Biochemist: The target is a thioesterase from an Acidobacteriota bacterium: MAKDVPIGTRAEVTHAVEHRHTLAALSPDLPAVLATPWMIGWMEYACYQAQQPFCEDGETTVGTAIHVDHRAPTTVGQKVIAEAVLERVDGRFFIYRVSARNEQQPIGSGTVHRAVVNVRRFMEKTKASGDRVIG

The starting binder, a minibinder, is: SEEYRRKVSIEVSVDDDGNITVKASVEQAGRRVELDPDFLFDGDGKIDFSKKTVEDFMEFARSYVKDGDPLKEEFVLSVAMFVKPNYFN

How does it sit?

Structural biologist: Its first strand pairs with the target's strand from T64 to H70. Its second helix lies across the target's T36, P37, W38 and E44, and its first helix reaches the target's L26. These structures, and all the outcomes, come from computation rather than experiment. Each round is compared with the parent sequence, the best design so far.

Biochemist: The opening round is M58->Q/S63->R, in the first helix. M58 rests against the target's A25 and L26, while S63 has no lasting contact. What happens to binding?

Structural biologist: It is predicted to improve, so this becomes the parent sequence. Q58 keeps L26, R63 makes no lasting contact, and the binder's N86 gains contacts with the target's E44 and V62. Polar side chains may suit this edge of the interface, but neither mutation can be credited alone.

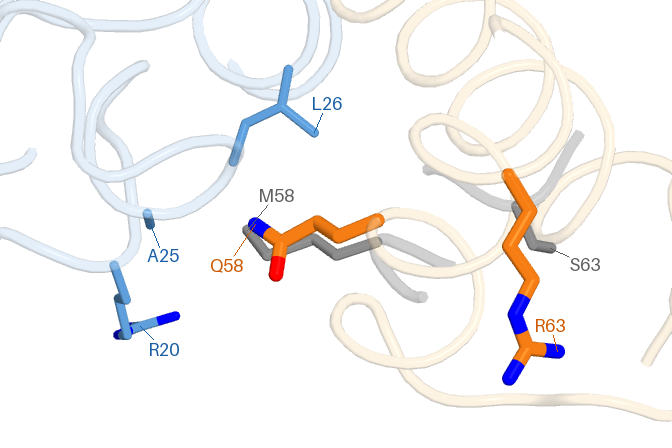
M58->Q/S63->R near the target's R20, A25 and L26, with old side chains gray, new ones orange and target residues blue. Here and below, any dashes link polar atoms that lie close in one sampled model; the text counts only contacts that most of the models share.

Biochemist: Next is G18->Q/N86->E. G18, in the second strand, makes a backbone hydrogen bond to the target's S129. N86, in the second helix, hydrogen-bonds to the target's E44, R114 and G63. Is binding enhanced?

Structural biologist: No, it is predicted to be greatly diminished. Q18 only grazes the target, and E86 loses its hold. A carboxylate near the target's E44 is probably unwelcome, though either mutation could contribute.

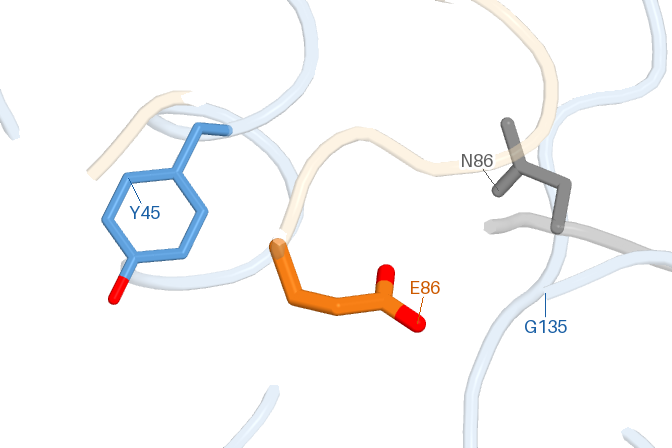
N86->E, with the old binder overlaid on the new pose and the target's Y45 and G135 drawn.

Biochemist: I10, in the first strand, pairs with and packs against the target's I66. True or false: I10->L changes binding very little.

Structural biologist: False; modelled binding deteriorates. L10 keeps the same contacts, so they don't explain it. Isoleucine's stronger preference for strands may matter.

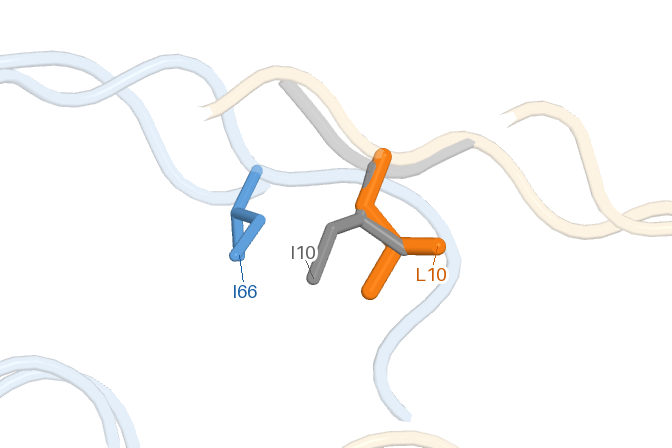
I10->L beside the target's I66.

Biochemist: F82, in the second helix, covers the target's E44 and G63 through I66. Is F82->T neutral?

Structural biologist: No, it is predicted to be very detrimental. T82 reaches only I66, and the pose shifts. Threonine is probably too small to fill the space the ring occupied.

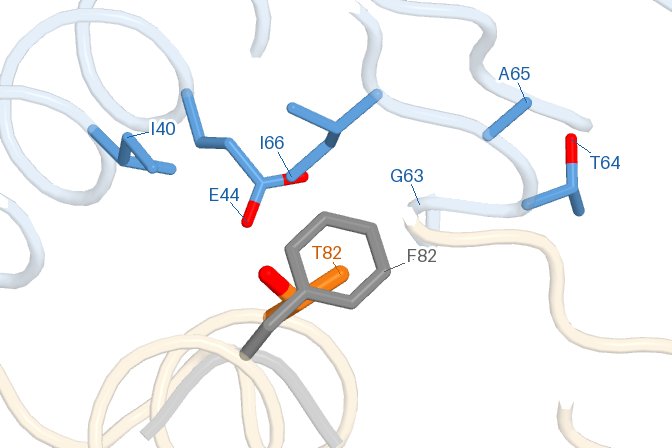
F82->T with the target's I40, E44, G63, T64, A65 and I66.

Biochemist: R6 pairs with and leans on the target's H70, and S78, in the second helix, touches the target's P37. With R6->H/S78->L as the only difference, would binding remain the same?

Structural biologist: No, it is expected to fall sharply. H6 keeps only the backbone pairing. L78 adds the target's I40, but the binder's D15, E73 and N86 lose contacts. Leucine may wedge the helix out of place, although the two effects aren't separated.

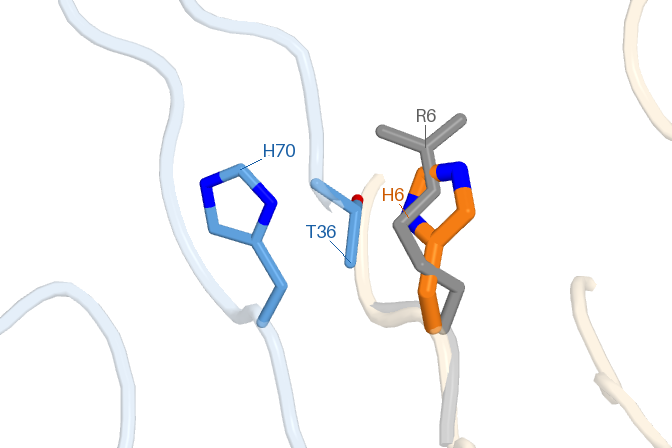
R6->H with the target's T36 and H70.

Biochemist: Now D15->T/E74->T. D15, in the first strand, has a backbone hydrogen bond to the target's K125. E74, in the second helix, packs against the target's L23, T36 and P37 and hydrogen-bonds to T36, including its backbone. What happens?

Structural biologist: Predicted binding deteriorates badly. T15 loses its contact, and T74 only brushes T36 and P37. Threonine looks too short to replace those glutamate bonds, though D15->T may share the blame.

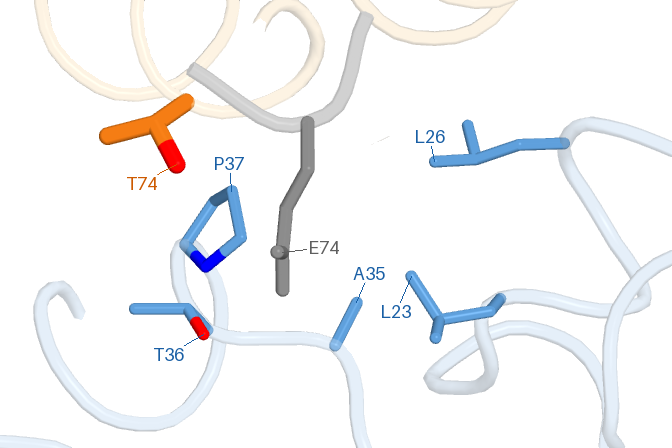
E74->T with the target's L23, L26, A35, T36 and P37.

Biochemist: S9, in the first strand, hydrogen-bonds to the target's H67. Does S9->N enhance binding?

Structural biologist: No, the model has it diminished. N9 keeps the bond and adds packing on H67, but the pose shifts and the binder's N86 and Y87 lose contacts. Asparagine may fit the paired strand less comfortably.

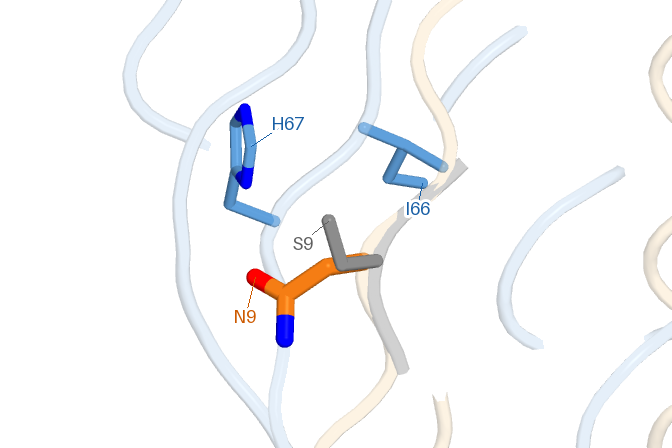
S9->N with the target's I66 and H67.

Biochemist: G18 has its bond to the target's S129, and R62, in the first helix, hydrogen-bonds to the backbone of the target's L26. True or false: G18->D/R62->F makes little difference.

Structural biologist: False; computed binding worsens. D18 keeps its bond and adds a salt bridge with the target's K125, but F62 loses contact, as does the binder's D15. Phenylalanine's side chain cannot donate arginine's hydrogen bond, which may be part of the cost.

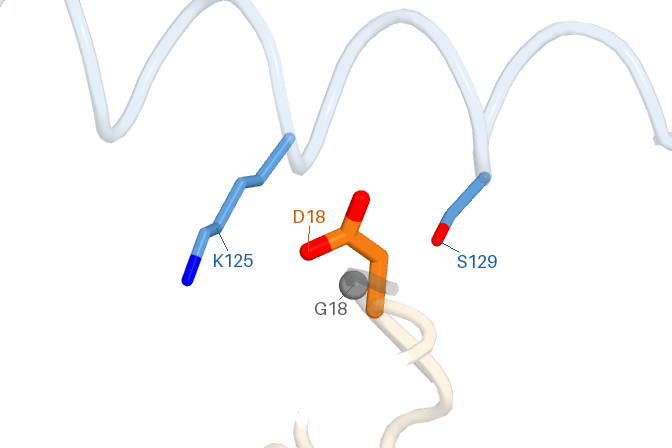
G18->D with the target's K125 and S129.

Biochemist: K7, in the first strand, lies against the target's D69, and L77, in the second helix, against the target's P37. Is K7->A/L77->K neutral?

Structural biologist: No, the prediction is strongly detrimental. A7 hardly reaches the target, K77 trades P37 for L26, and the pose shifts. A charge probably suits this nonpolar patch poorly, but the truncated K7 could matter too.

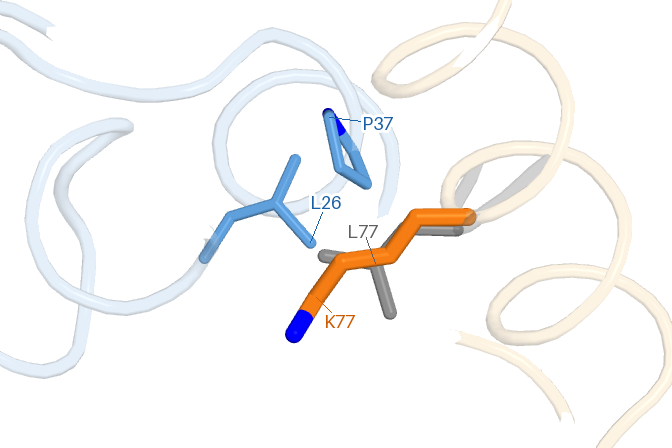
L77->K with the target's L26 and P37.

Biochemist: Y4, in the opening loop, packs along the target's H70 through P73, and E74 bonds to the target's T36. Would binding stay the same with Y4->F/E74->K?

Structural biologist: No, it is predicted to drop steeply. F4 keeps the packing, but K74 finds no stable contact and the pose moves. That points to E74->K, since lysine's side chain cannot accept hydrogen bonds as glutamate's does.

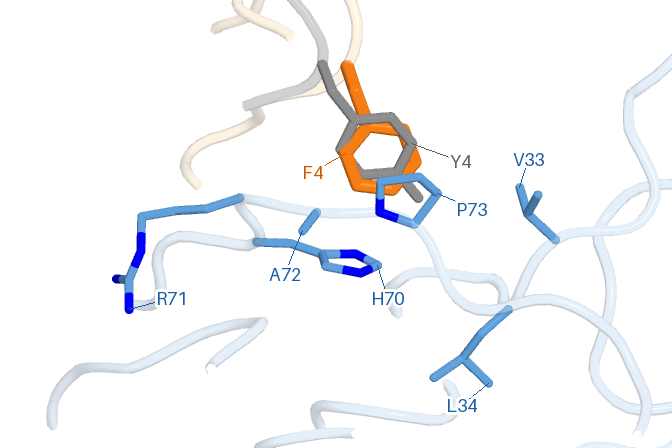
Y4->F with the target's V33, L34, H70, R71, A72 and P73.

Biochemist: What happens with E74->I alone, at that same spot against the target's L23, T36 and P37?

Structural biologist: Binding is expected to deteriorate greatly. I74 touches only L23, and the bonds to T36 are gone. Threonine, lysine and isoleucine all lose them, suggesting that this position needs both glutamate's reach and its carboxylate.

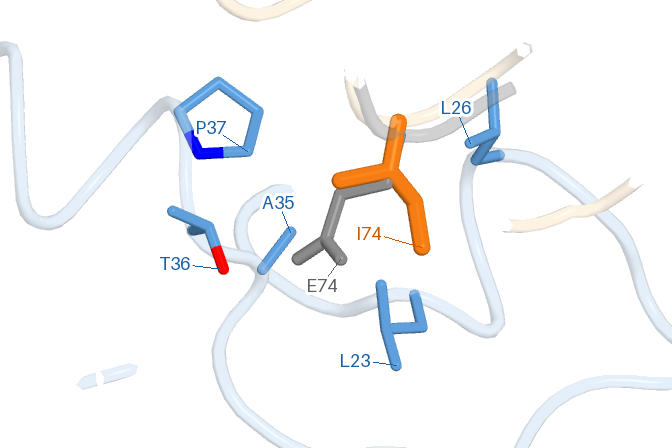
E74->I with the target's L23, L26, A35, T36 and P37.

Biochemist: And N86->E alone, where asparagine bonds to the target's E44, R114 and G63? Is binding enhanced?

Structural biologist: No, it is diminished in the prediction. E86 again has no stable contact. An amide both donates and accepts hydrogen bonds, whereas glutamate only accepts and probably repels E44. The loss is smaller than with G18->Q included, hinting that glutamine added harm.

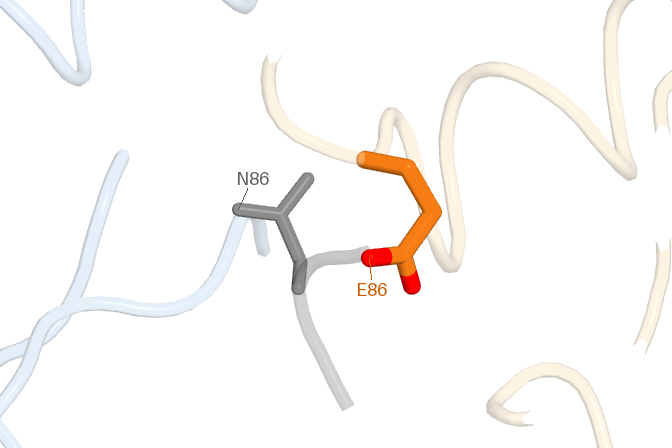
N86->E, with the old binder overlaid on the new pose and no target residue near enough to draw.

Biochemist: Back to G18 and its backbone bond to the target's S129. True or false: G18->S changes binding very little.

Structural biologist: True, as modelled, and the parent sequence stays. S18 keeps that bond, adds one to the target's K125 backbone and packs against both residues. A small side chain seems to fit, without clear benefit.

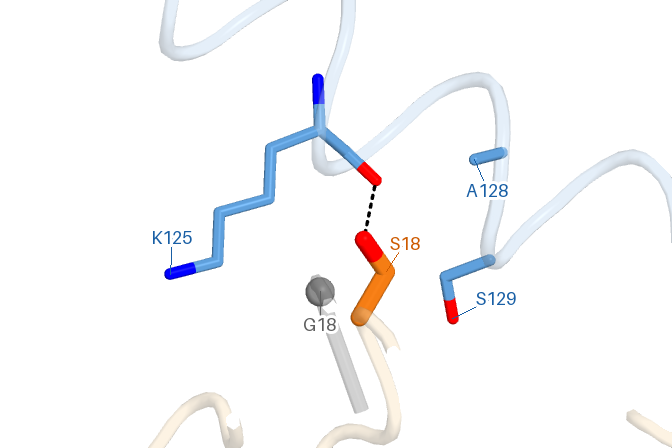
G18->S with the target's K125, A128 and S129.

Biochemist: E73, in the second helix, rests on the target's L26. Is E73->V neutral?

Structural biologist: Yes, it is predicted to be neutral, and it isn't kept. V73 loses the contact, but the binder's L77 picks up L26, which may compensate.

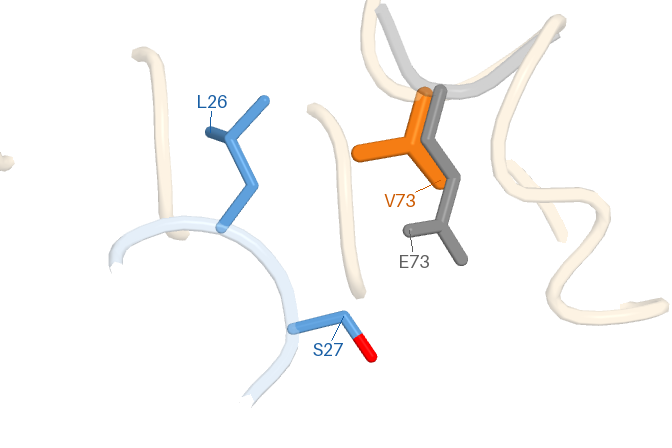
E73->V with the target's L26 and S27.

Biochemist: P85, in the second helix, has no lasting target contact. If P85->R were the only difference, would binding remain the same?

Structural biologist: No, it is predicted to increase, and this becomes the parent sequence. R85 forms a salt bridge with the target's E44, and the binder's L77 gains the target's L26. The long, positive side chain probably helps by reaching that acid while its neighbors stay in place.

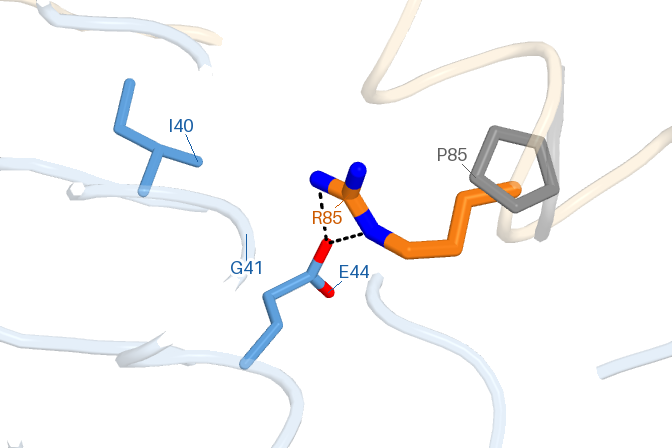
P85->R with the target's I40, G41 and E44.

Biochemist: E11, in the first strand, bonds to and packs against the target's H67. F88, in the closing loop, touches the target's G130. What happens with E11->L/F88->Y?

Structural biologist: Modelled binding stays level, so neither is kept. L11 only skims the target's T64 and A65, and Y88 its T126 and R132. The old contacts appear to contribute little.

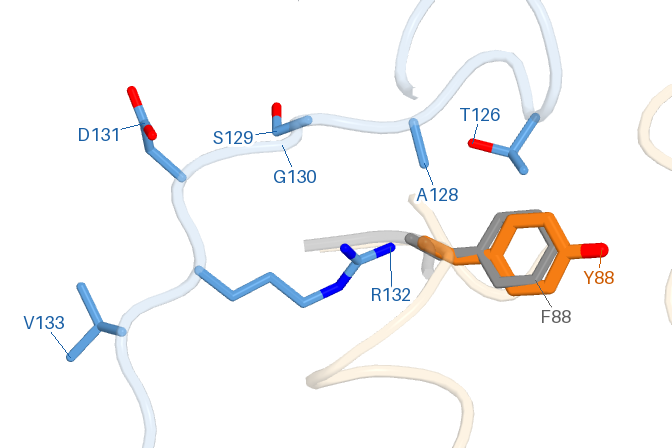
F88->Y with the target's T126 and A128 through V133.

Biochemist: I10 sits against the target's I66, and S50, in a loop, has no lasting contact. Does I10->L/S50->T enhance binding?

Structural biologist: No, predicted binding is essentially unaltered, and the parent sequence stands. L10 keeps its contacts and T50 makes none. I10->L alone was unfavorable earlier, so T50 or R85 may offset it, but the contacts don't say.

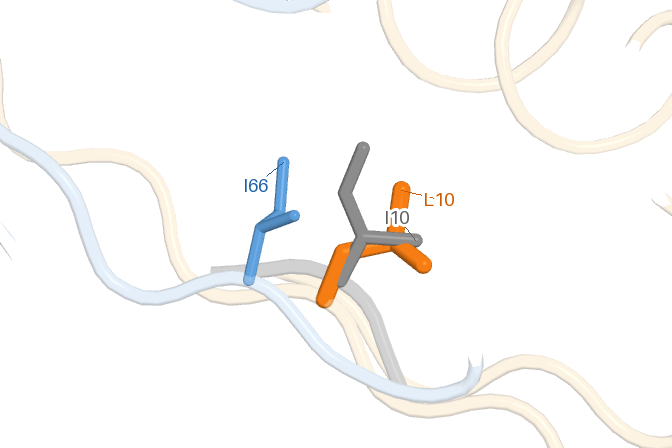
I10->L next to the target's I66.

Biochemist: Y4 lies along the target's H70 through P73. True or false: Y4->F alone changes binding very little.

Structural biologist: True, by prediction, and it isn't carried forward. F4 packs against the same residues, so the hydroxyl seems dispensable. That supports E74->K as the cause of the earlier drop.

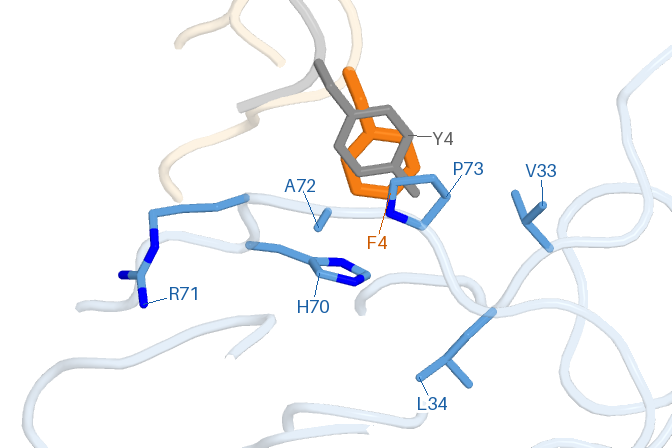
Y4->F against the target's V33, L34 and H70 through P73.

Biochemist: Which design is best overall?

Structural biologist: The one carrying M58->Q/S63->R/P85->R, which has a confidently modelled interface and is predicted to bind far better than the start: SEEYRRKVSIEVSVDDDGNITVKASVEQAGRRVELDPDFLFDGDGKIDFSKKTVEDFQEFARRYVKDGDPLKEEFVLSVAMFVKRNYFN

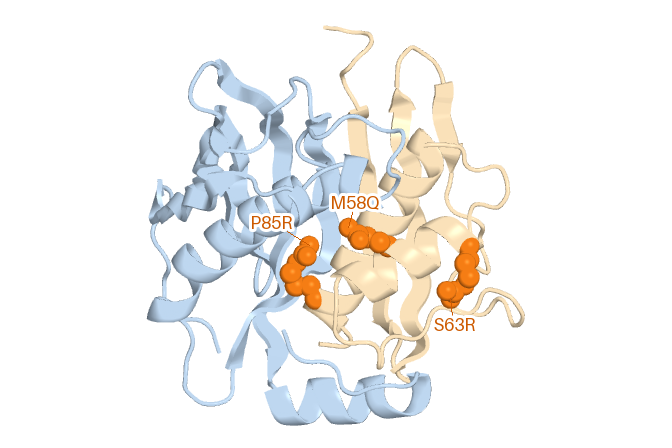
The final complex, with the target pale blue, the binder pale orange and side chains that differ from the start as orange spheres.

Biochemist: So what does this target want from a binder?

Structural biologist: The predictions favor a strand paired with the target's T64 to H70, with serine at binder position 9 and, less firmly, isoleucine at 10. They also favor a helix carrying glutamate at 74 to bond with the target's T36, and a large ring at 82 to cover the target's G63 to I66. Around the target's E44, they prefer arginine at binder position 85 and asparagine at 86.

Evidence from paired mutations is weaker, but it supports keeping the binder's Q58 and R63, R62, a nonpolar L77 and a small S78. Binder positions 4, 11, 18, 73 and 88 tolerate the substitutions that came out level. The clearest things to avoid are losing the carboxylate at 74, shrinking 82 and placing an acid at 86, beside the target's E44.